Client: The target is the pyrophosphatase PpaX from Propionicimonas, possibly just one domain of it. What is the site like?

Consultant: It combines helical surfaces with loops rich in charged and polar residues.

Client: The target sequence is: MPRWSCVLFDLDGTVVNTIPLIIASYDYAMRQVLGERVGPEEARGWIGQTLYDTFHARYPDDADALISAYIEFNLASMQTMLEQYSGMRELLSDLVSSGVRIGVATSKRRSSAELTLRYSGLEDVIPVTVAMDDTERHKPHPEPLQLALERLGADPAGSVYIGDAVVDVQAAHAAGLPAISVSWGAVDADVLAAAKPEHLVSEMDQLRTLLLG

The starting binder, a nanobody, is: QVQLVESGGGSVQAGGSLRLSCAASGRTSIIFEMAWFRQAPGKERENVAVIPRSLDRTYYAESVKGRFTISRDNAKNTVYLQMNSLKPEDTAVYYCAAIIDVDGNYNGGGYLVYWGQGTQVTVSS

Predicted starting complex, target first:
């Protein structure tokens, strides 16, 4: 039995596994522009800052070239490197079949979010309900979640927001929603726990049990 | 590293049509979406239409829906704005924009915009 009647999701690191593509894109950029490698552990540690900030802070003289190389590889590789998290498609389908309203509320631009869902094979199971372009204020401000609830015809009292970052917990709480944190994204579980989400899960089966029993 | 050149502006009577073109050159492979904006005298620049790289979906300001159509020719790296049923309030400098996603696909909010120099559209009553 569904615990909530409306379930909102963040996209990157929550619904779609974008991390391998991000890591490969950083490594490609470093190799192409500087002739250097960046290992997966180091590249993963760069997630959490924008591409602009990361390259300008670390390699100011080469940042424009690094950004360009990153973007070219990232866009060319989306179709082959974006992945589903195991069990996510089935969970989303089962939520819909159980009468739960679902949607993505993301800080990505709408076109990026829709392309991400398409190339990961999830376009047919969950819509982009709110993207960056839909609101003037962005997470951790509650406006994106408030608009998503409005568009789905849902009350905060029966709704939950699921994400993999501290900003997701903050946005949920600001919108009057409980937060579920997933630790399979880029942010370590102890950092997520410190943000005090109502629930923190590390595996899809745990999330499924929480949402559907 | 992206250059945009608009063309096709001019003067037209109300009810007429114009087609704007925006040729992109340089490192066009990093462009995430193309857009048209306009700025009328004494007003802020406003988004008119957006065409994403995927071409799955276009977006329009409410004031131009049904009258304006954005399209692209990938072979020429050119984006068009077909403007029909023009009204005096469409008078503005029209700017092409190329939007680059520098967010790194995780946190949102990291975009750069390259602008063209603009082309004047004047609609007389």
């Amino acid at each position: 039995m569904p615990r909530w009647s409306c379930v909102l999701f963040d996209l990157d690191g929550t619904v779609v596994n974008t991390i391998p593509l991000i890591i490969a894109s950083y490594d490609y950029a470093m190799r192409q522009v500087l002739g250097e490698r960046v290992g997966p552990e180091e590249a993963r540690g760069w997630i959490g800052q924008t591409l602009y900030d990361t390259f300008h802070a670390r390699y100011p003289d080469d940042a424009d070239a690094l950004i360009s190389a990153y973007i070219e590889f990232n866009l060319a590789s989306m179709q082959t490197m974006l992945e589903q998290y195991s069990g996510m498609r089935e969970l989303l389908s089962d939520l819909v079949s159980s009468g739960v309203r679902i949607g993505v509320a993301t800080s990505k631009r709408r076109s990026s979010a829709e392309l991400t869902l398409r190339y990961s094979g999830l376009e047919d199971v969950i819509p982009v309900t709110v993207a960056m372009d839909d609101t003037e204020r962005h997470k951790p401000h509650p406006e994106p979640l408030q608009l998503a609830l409005e568009r789905l015809g849902a009350d905060p009292a029966g709704s939950v927001y699921i994400g993999d970052a501290v900003v997701d917990v903050q946005a949920a709480h600001a919108a009057g929603l409980p937060a579920i944190s997933v630790s399979w994204g880029a942010v370590d579980a102890d950092v997520l726990a410190a943000a005090k989400p109502e629930h923190l899960v590390s595996e899809m089966d745990q999330l499924r049990t929480l949402l559907l029993g | 590293q992206v250059q945009l050149v608009e063309s096709g502006g001019g003067s037209v009577q109300a009810g007429g049509s114009l087609r704007l073109s925006c040729a992109a050159s340089g490192r066009t492979s990093i462009i995430f979406e193309m857009a048209w904006f306009r700025q009328a005298p004494g007003k802020e620049r406003e988004n008119v239409a957006v065409i994403p790289r995927s071409l799955d979906r276009t977006y329009y300001a409410e004031s131009v829906k049904g009258r304006f159509t954005i399209s692209r020719d990938n072979a020429k790296n050119t984006v068009y704005l077909q403007m029909n049923s023009l009204k005096p309030e469409d008078t503005a400098v029209y700017y092409c924009a190329a939007i680059i996603d520098v967010d790194g696909n995780y946190n949102g909010g990291g975009y750069l915009v390259y602008w063209g120099q603009g082309t004047q559209v004047t609609v007389s009553s």

How are substitutions judged?

Consultant: Structures and outcomes alike are computed, so each verdict comes from a prediction, not an assay. Each variant is compared with the template, the best design so far. Substitutions are always in the binder, and numbering is sequential along each chain.

Client: What do I30F in CDR1 and Y106R in CDR3 do?

Consultant: They are predicted to be very damaging. In the template, I30 rests against target S68, I71 and E72, while Y106 fills a pocket lined by target D12, I22, I47 and A186 and hydrogen-bonds to D164. The variant has no reliable pose, so neither substitution can be singled out.

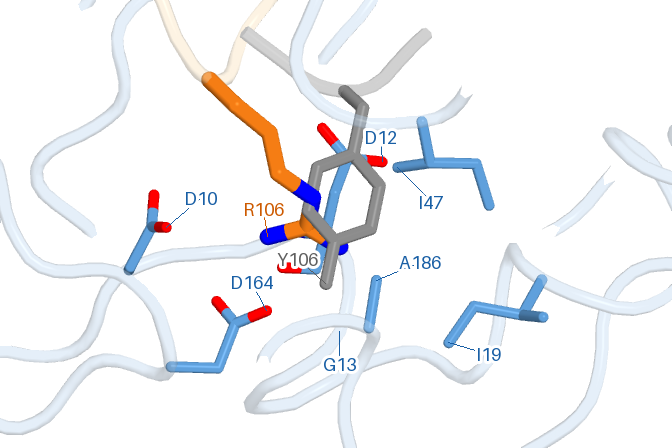
Y106R near target D10, D12 and D164, overlaid on the earlier pose, with the old side chain gray, the new one orange and target residues blue. The close-ups each come from a single predicted structure, whose polar contacts are dashed; the text counts only contacts that most of the models share.

Client: How about I30L, G104S and Y106V?

Consultant: Predicted binding is weaker. Besides altering those same positions, this replaces the CDR3 glycine whose backbone bonds to target Y70. The placement is too uncertain to show what the new residues touch.

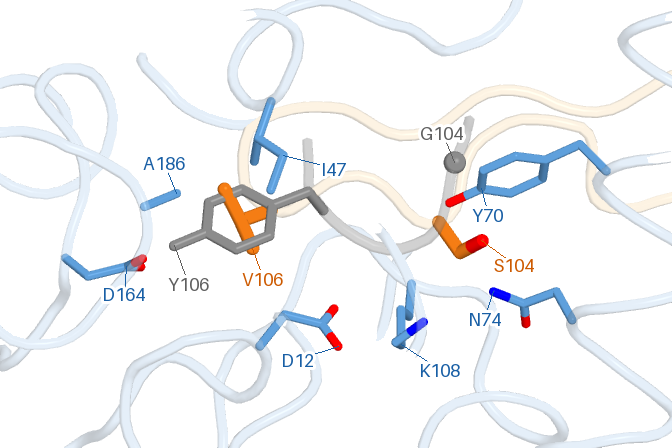
Y106V and G104S with target D12, I47, Y70 and D164.

Client: And S54Y in CDR2 with G104N?

Consultant: The pair is computed to be favorable and becomes the template. S54 only grazes the target, whereas Y54 lies against target L75 and L115. N104 keeps the bond to target Y70, adds one to the Q49 backbone and contacts L51. Both covering leucines with a ring and adding a polar bond could contribute.

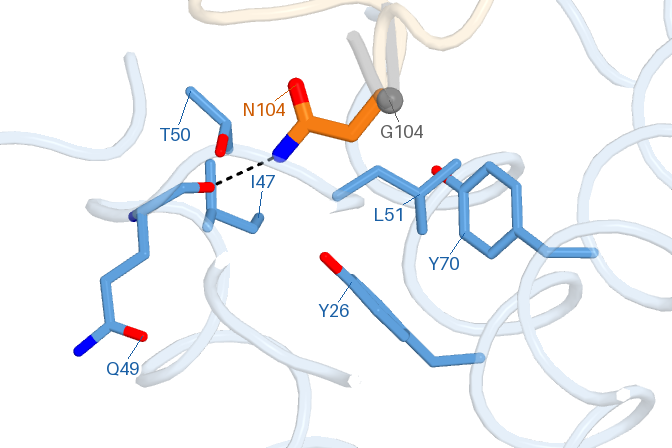
G104N with target Q49, L51 and Y70.

Client: What happens with L55R and D101E?

Consultant: They are predicted to destabilize the complex. L55 in CDR2 contacts target S111, L115 and R118. Arginine gains a salt bridge to target E114, but leaves L115 and puts positive charge near R118, perhaps a poor exchange. In CDR3, E101 keeps the aspartate's bond to target S112 and also reaches S111 and R109.

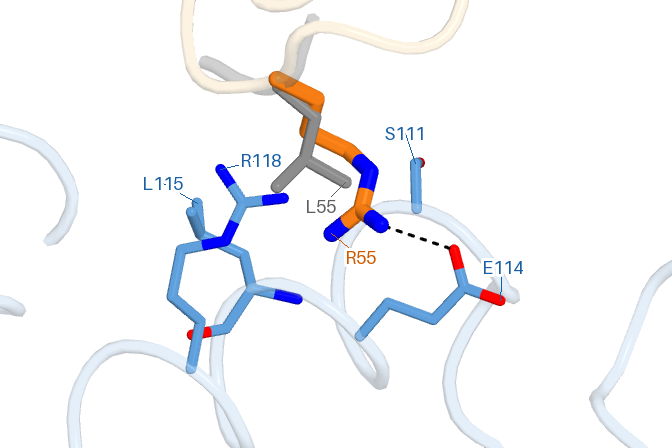
L55R with target E114, L115 and R118.

Client: What about E33Y with Y54W?

Consultant: Predicted binding is much weaker, and no dependable pose emerges. E33 in CDR1 forms a salt bridge with target R109 and a hydrogen bond to S111; tyrosine cannot supply that charge. Tryptophan might also be too bulky beside target L75 and L115.

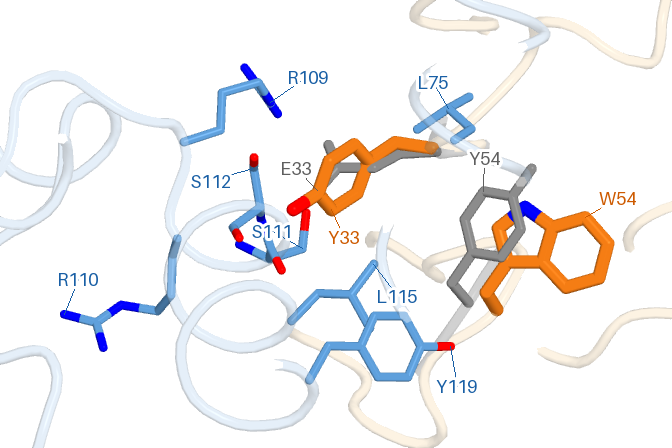
Y54W and E33Y overlaid on the earlier pose, with target L75, R109 and L115.

Client: And E33Q with Y111W?

Consultant: This is computed to be strongly unfavorable, again without a trustworthy pose. Glutamine keeps the shape of E33 but drops its charge, and tryptophan enlarges the CDR3 ring lying on target M132. Both E33 variants suggest the salt bridge matters, though neither isolates it.

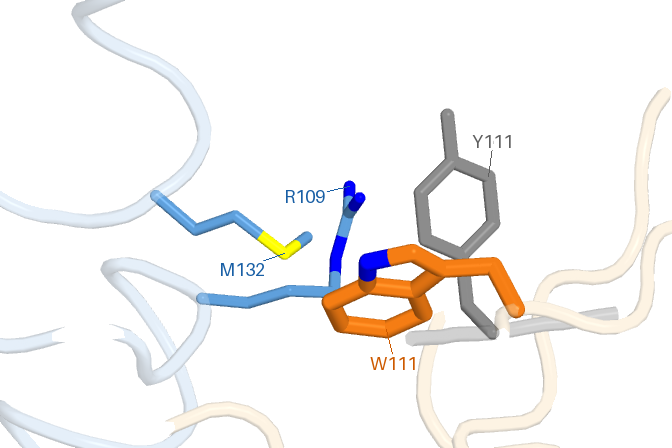
Y111W overlaid on the earlier pose, with target R109 and M132.

Client: How do I100L and D101A fare in CDR3?

Consultant: They are predicted to be tolerated, with no real gain, so the template stays. L100 sits more firmly on target I71. A101 trades the bond to target S112 for contact with L75, while binder D103 picks up S112, which may compensate.

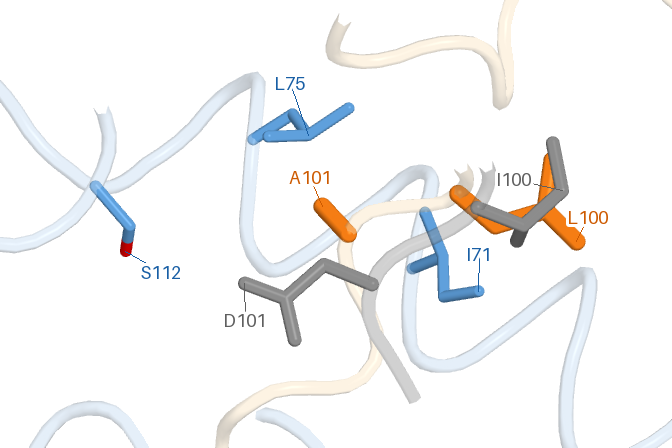
D101A and I100L with target I71, L75 and S112.

Client: What of R27G with N105S?

Consultant: The pair is predicted to be harmless but no better, and is not kept. Glycine removes a CDR1 salt bridge to target E72. N105 in CDR3 contacts target T18, I22 and N74, whereas serine lies by G48 and Q49. The old contacts appear dispensable here.

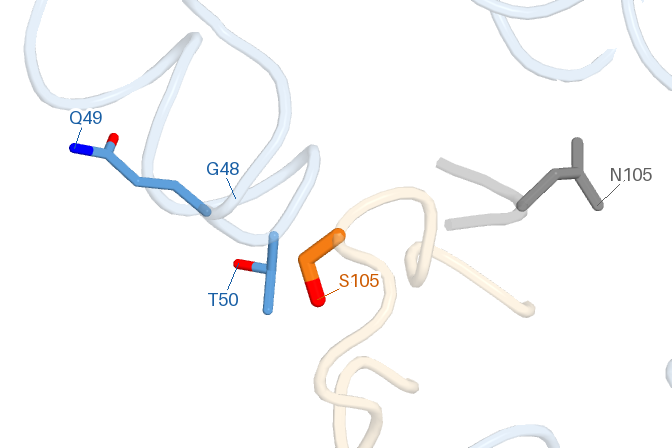
N105S with target G48, Q49 and T50, the old binder overlaid on the new pose.

Client: And R57S, N105G and Y106V together?

Consultant: They are predicted to stabilize the complex, giving a new template. S57 in CDR2 gives up salt bridges to target E114 and E123, but also removes a positive charge near R118. G105 makes little contact, and V106 lies on target I47, G48 and Q49, vacating the tyrosine's pocket. Binder N104 gains a bond to target Y26. Y106V also appears in an earlier unfavorable variant, so context may matter.

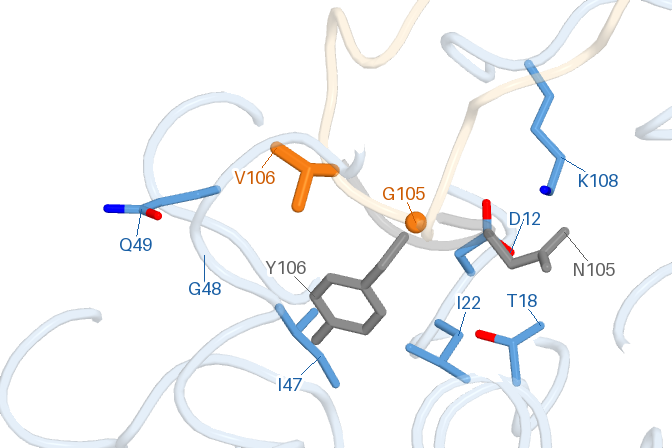
Y106V and N105G with target D12, I47, G48 and Q49.

Client: What do D101Y, G105Y and V106T do?

Consultant: They are predicted to be very harmful. Y105 enters the vacant pocket and bonds to target D164, much as Y106 does in the starting design. However, Y101 loses the bond to target S112, T106 exchanges the valine's packing for a backbone bond to target S107, and binder D103 loses its salt bridge to target K108. Filling the pocket is apparently not enough.

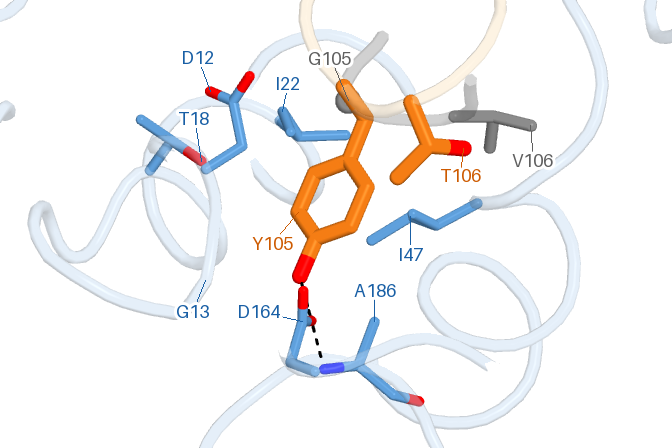
G105Y and V106T with target D12, I47, D164 and A186.

Client: How about S57R with G105K?

Consultant: Predicted binding is stronger, and this becomes the template. K105 reaches into the pocket, forming salt bridges with target D10 and D164 and a hydrogen bond to the D12 backbone. A long, positive side chain suits such an acidic cluster. R57 restores its bridge to target E114, which binder Y59 also bonds, so the credit may be shared.

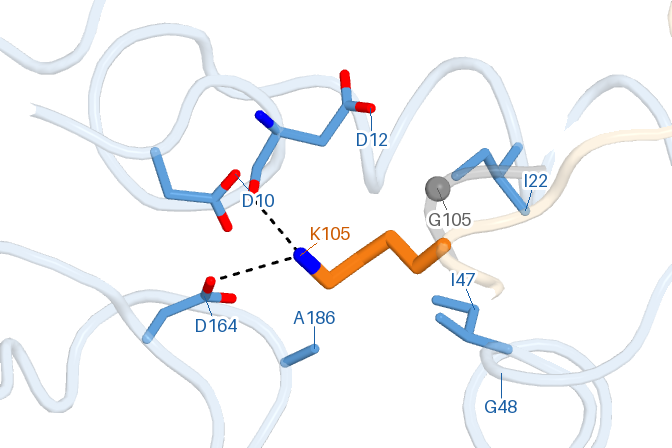
G105K with target D10, D12 and D164.

Client: And N104G with Y111F?

Consultant: These are computed to be highly unfavorable, and the pose shifts. Glycine loses the hold N104 has on target Y26, I47 and G48. F111, lacking the hydroxyl, leaves target R109 and M132 for D64. Either change could unsettle CDR3.

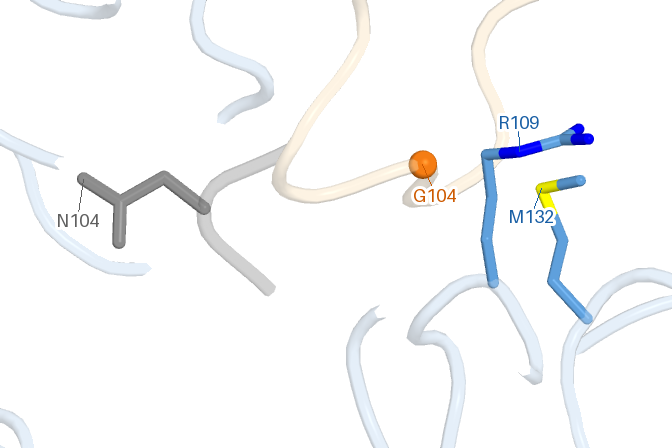
N104G with target R109 and M132, the old binder overlaid on the new pose.

Client: What about Y59M, V102Q and G109A?

Consultant: They are predicted to destabilize the complex severely. Y59 in CDR2 rests on target R110 and bonds to E114, while methionine makes no lasting contact. In CDR3, Q102 still touches target L51 but loses T50 and the valine's backbone pairing with L51. Position 109 stays peripheral, so the other losses seem likelier causes.

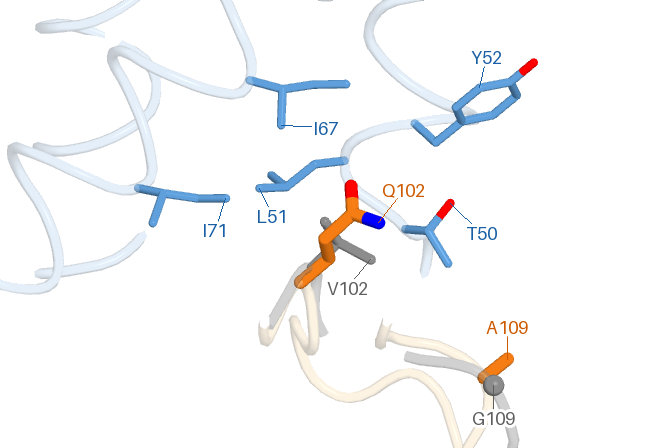
V102Q and G109A with target T50, L51 and Y52.

Client: How do G108T and Y111I fare?

Consultant: Predicted binding is far weaker. I111 still contacts target R109 and M132, and T108, like glycine, only brushes the target, so their own contacts explain little. Nearby, binder N107 loses its bond to target S107 and binder L112 leaves target Y52, suggesting a disturbed loop.

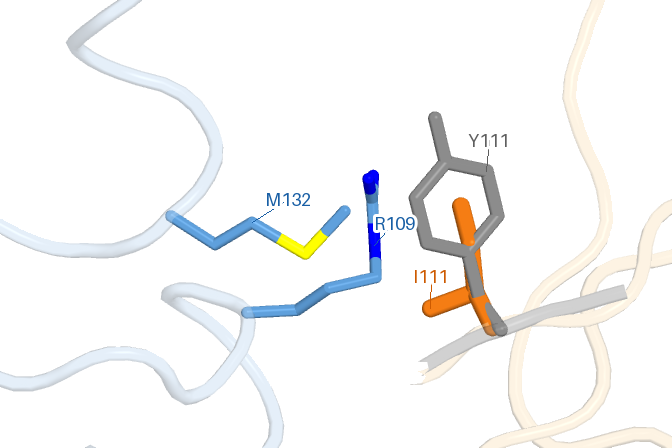
Y111I with target R109 and M132.

Client: And I30L, N104S and L112I?

Consultant: The combination is predicted to be harmful. L30 keeps target S68 and I71 and adds E72. S104 abandons target Y26, I47 and G48 for D12 and S107. At the end of CDR3, I112 loses the leucine's contact with target Y52.

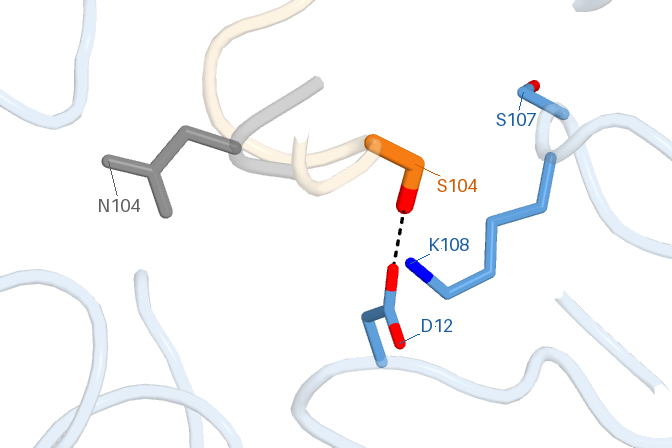
N104S with target D12, S107 and K108, the old binder overlaid on the new pose.

Client: What about just I30L and L112I?

Consultant: That is predicted to be very damaging, so N104S appears to soften the loss in this background. I112 again misses target Y52, and although L30 adds target E72, binder S29 loses its bond there. Leucine and isoleucine differ only in branching, yet at least one of these positions seems sensitive to it.

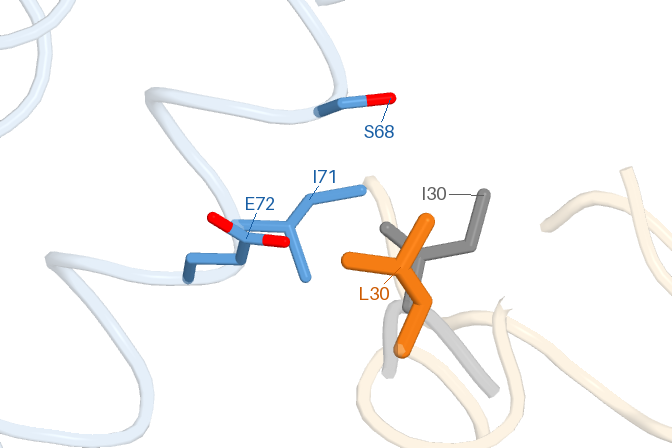
I30L with target S68, I71 and E72.

Client: What do Y59N and N107D do?

Consultant: They are computed to be strongly unfavorable. N59 loses target R110 and E114, as methionine does. D107 keeps the asparagine's contacts with target S107 and K139, but binder D103 loses its bridge to target K108. The missing tyrosine is a plausible cause, though the added charge may also count.

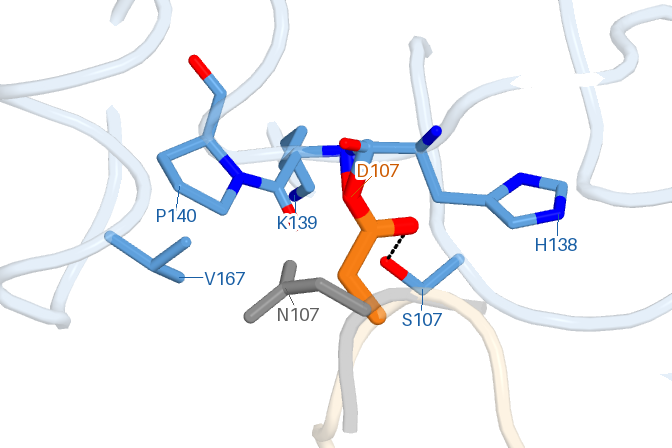
N107D with target S107 and K139.

Client: And L55Q with G110N?

Consultant: Predicted binding is much weaker, with no credible pose to inspect. Glutamine puts a polar group where L55 meets target S111 and L115. G110 in CDR3 scarcely reaches target T50 and M132, but asparagine could restrict the loop's backbone.

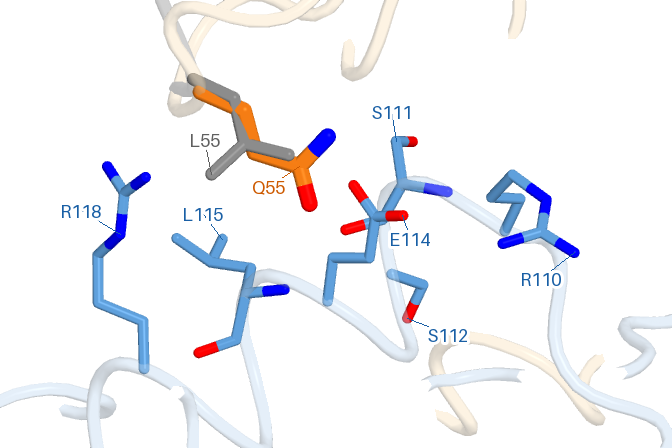
L55Q overlaid on the earlier pose, with target S111, L115 and R118.

Client: Which design is best overall?

Consultant: The template carrying S54Y, G104N, N105K and Y106V, with R57 restored. Its predicted binding is much stronger than the starting design's, and its modelled interface is confident.

Its sequence is: QVQLVESGGGSVQAGGSLRLSCAASGRTSIIFEMAWFRQAPGKERENVAVIPRYLDRTYYAESVKGRFTISRDNAKNTVYLQMNSLKPEDTAVYYCAAIIDVDNKVNGGGYLVYWGQGTQVTVSS

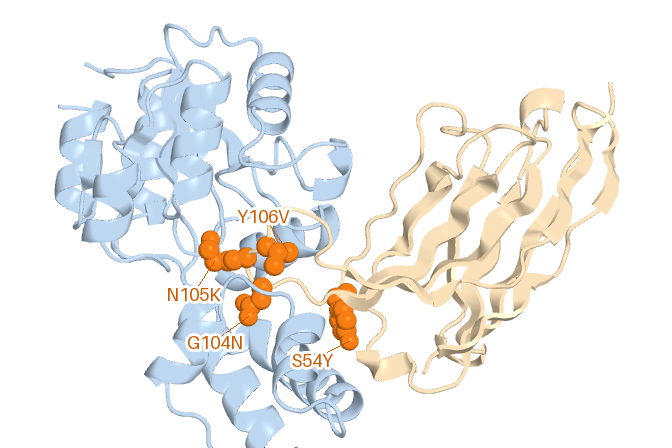
The final complex, target pale blue and binder pale orange, with side chains that differ from the start as orange spheres.

Client: So what does this target want from a binder?

Consultant: The predictions favor lysine at binder 105, reaching target D10 and D164, flanked by asparagine at 104 and valine at 106 along the target's I47 to T50 loop. They favor hydrophobic cover for target L75 and L115 from binder Y54 and L55. They also favor keeping binder E33 opposite target R109, and binder R57 and Y59 beside target E114. Binder I30, V102, Y111 and L112 supply further packing, while 27, 100 and 101 seem more forgiving.

They disfavor variants that remove the charge at 33, make 55 polar, replace the tyrosines at 59 or 111, alter branching at 30 and 112 together, or enlarge the glycines at 108 to 110. Because substitutions come in groups, these preferences for individual positions remain inferences.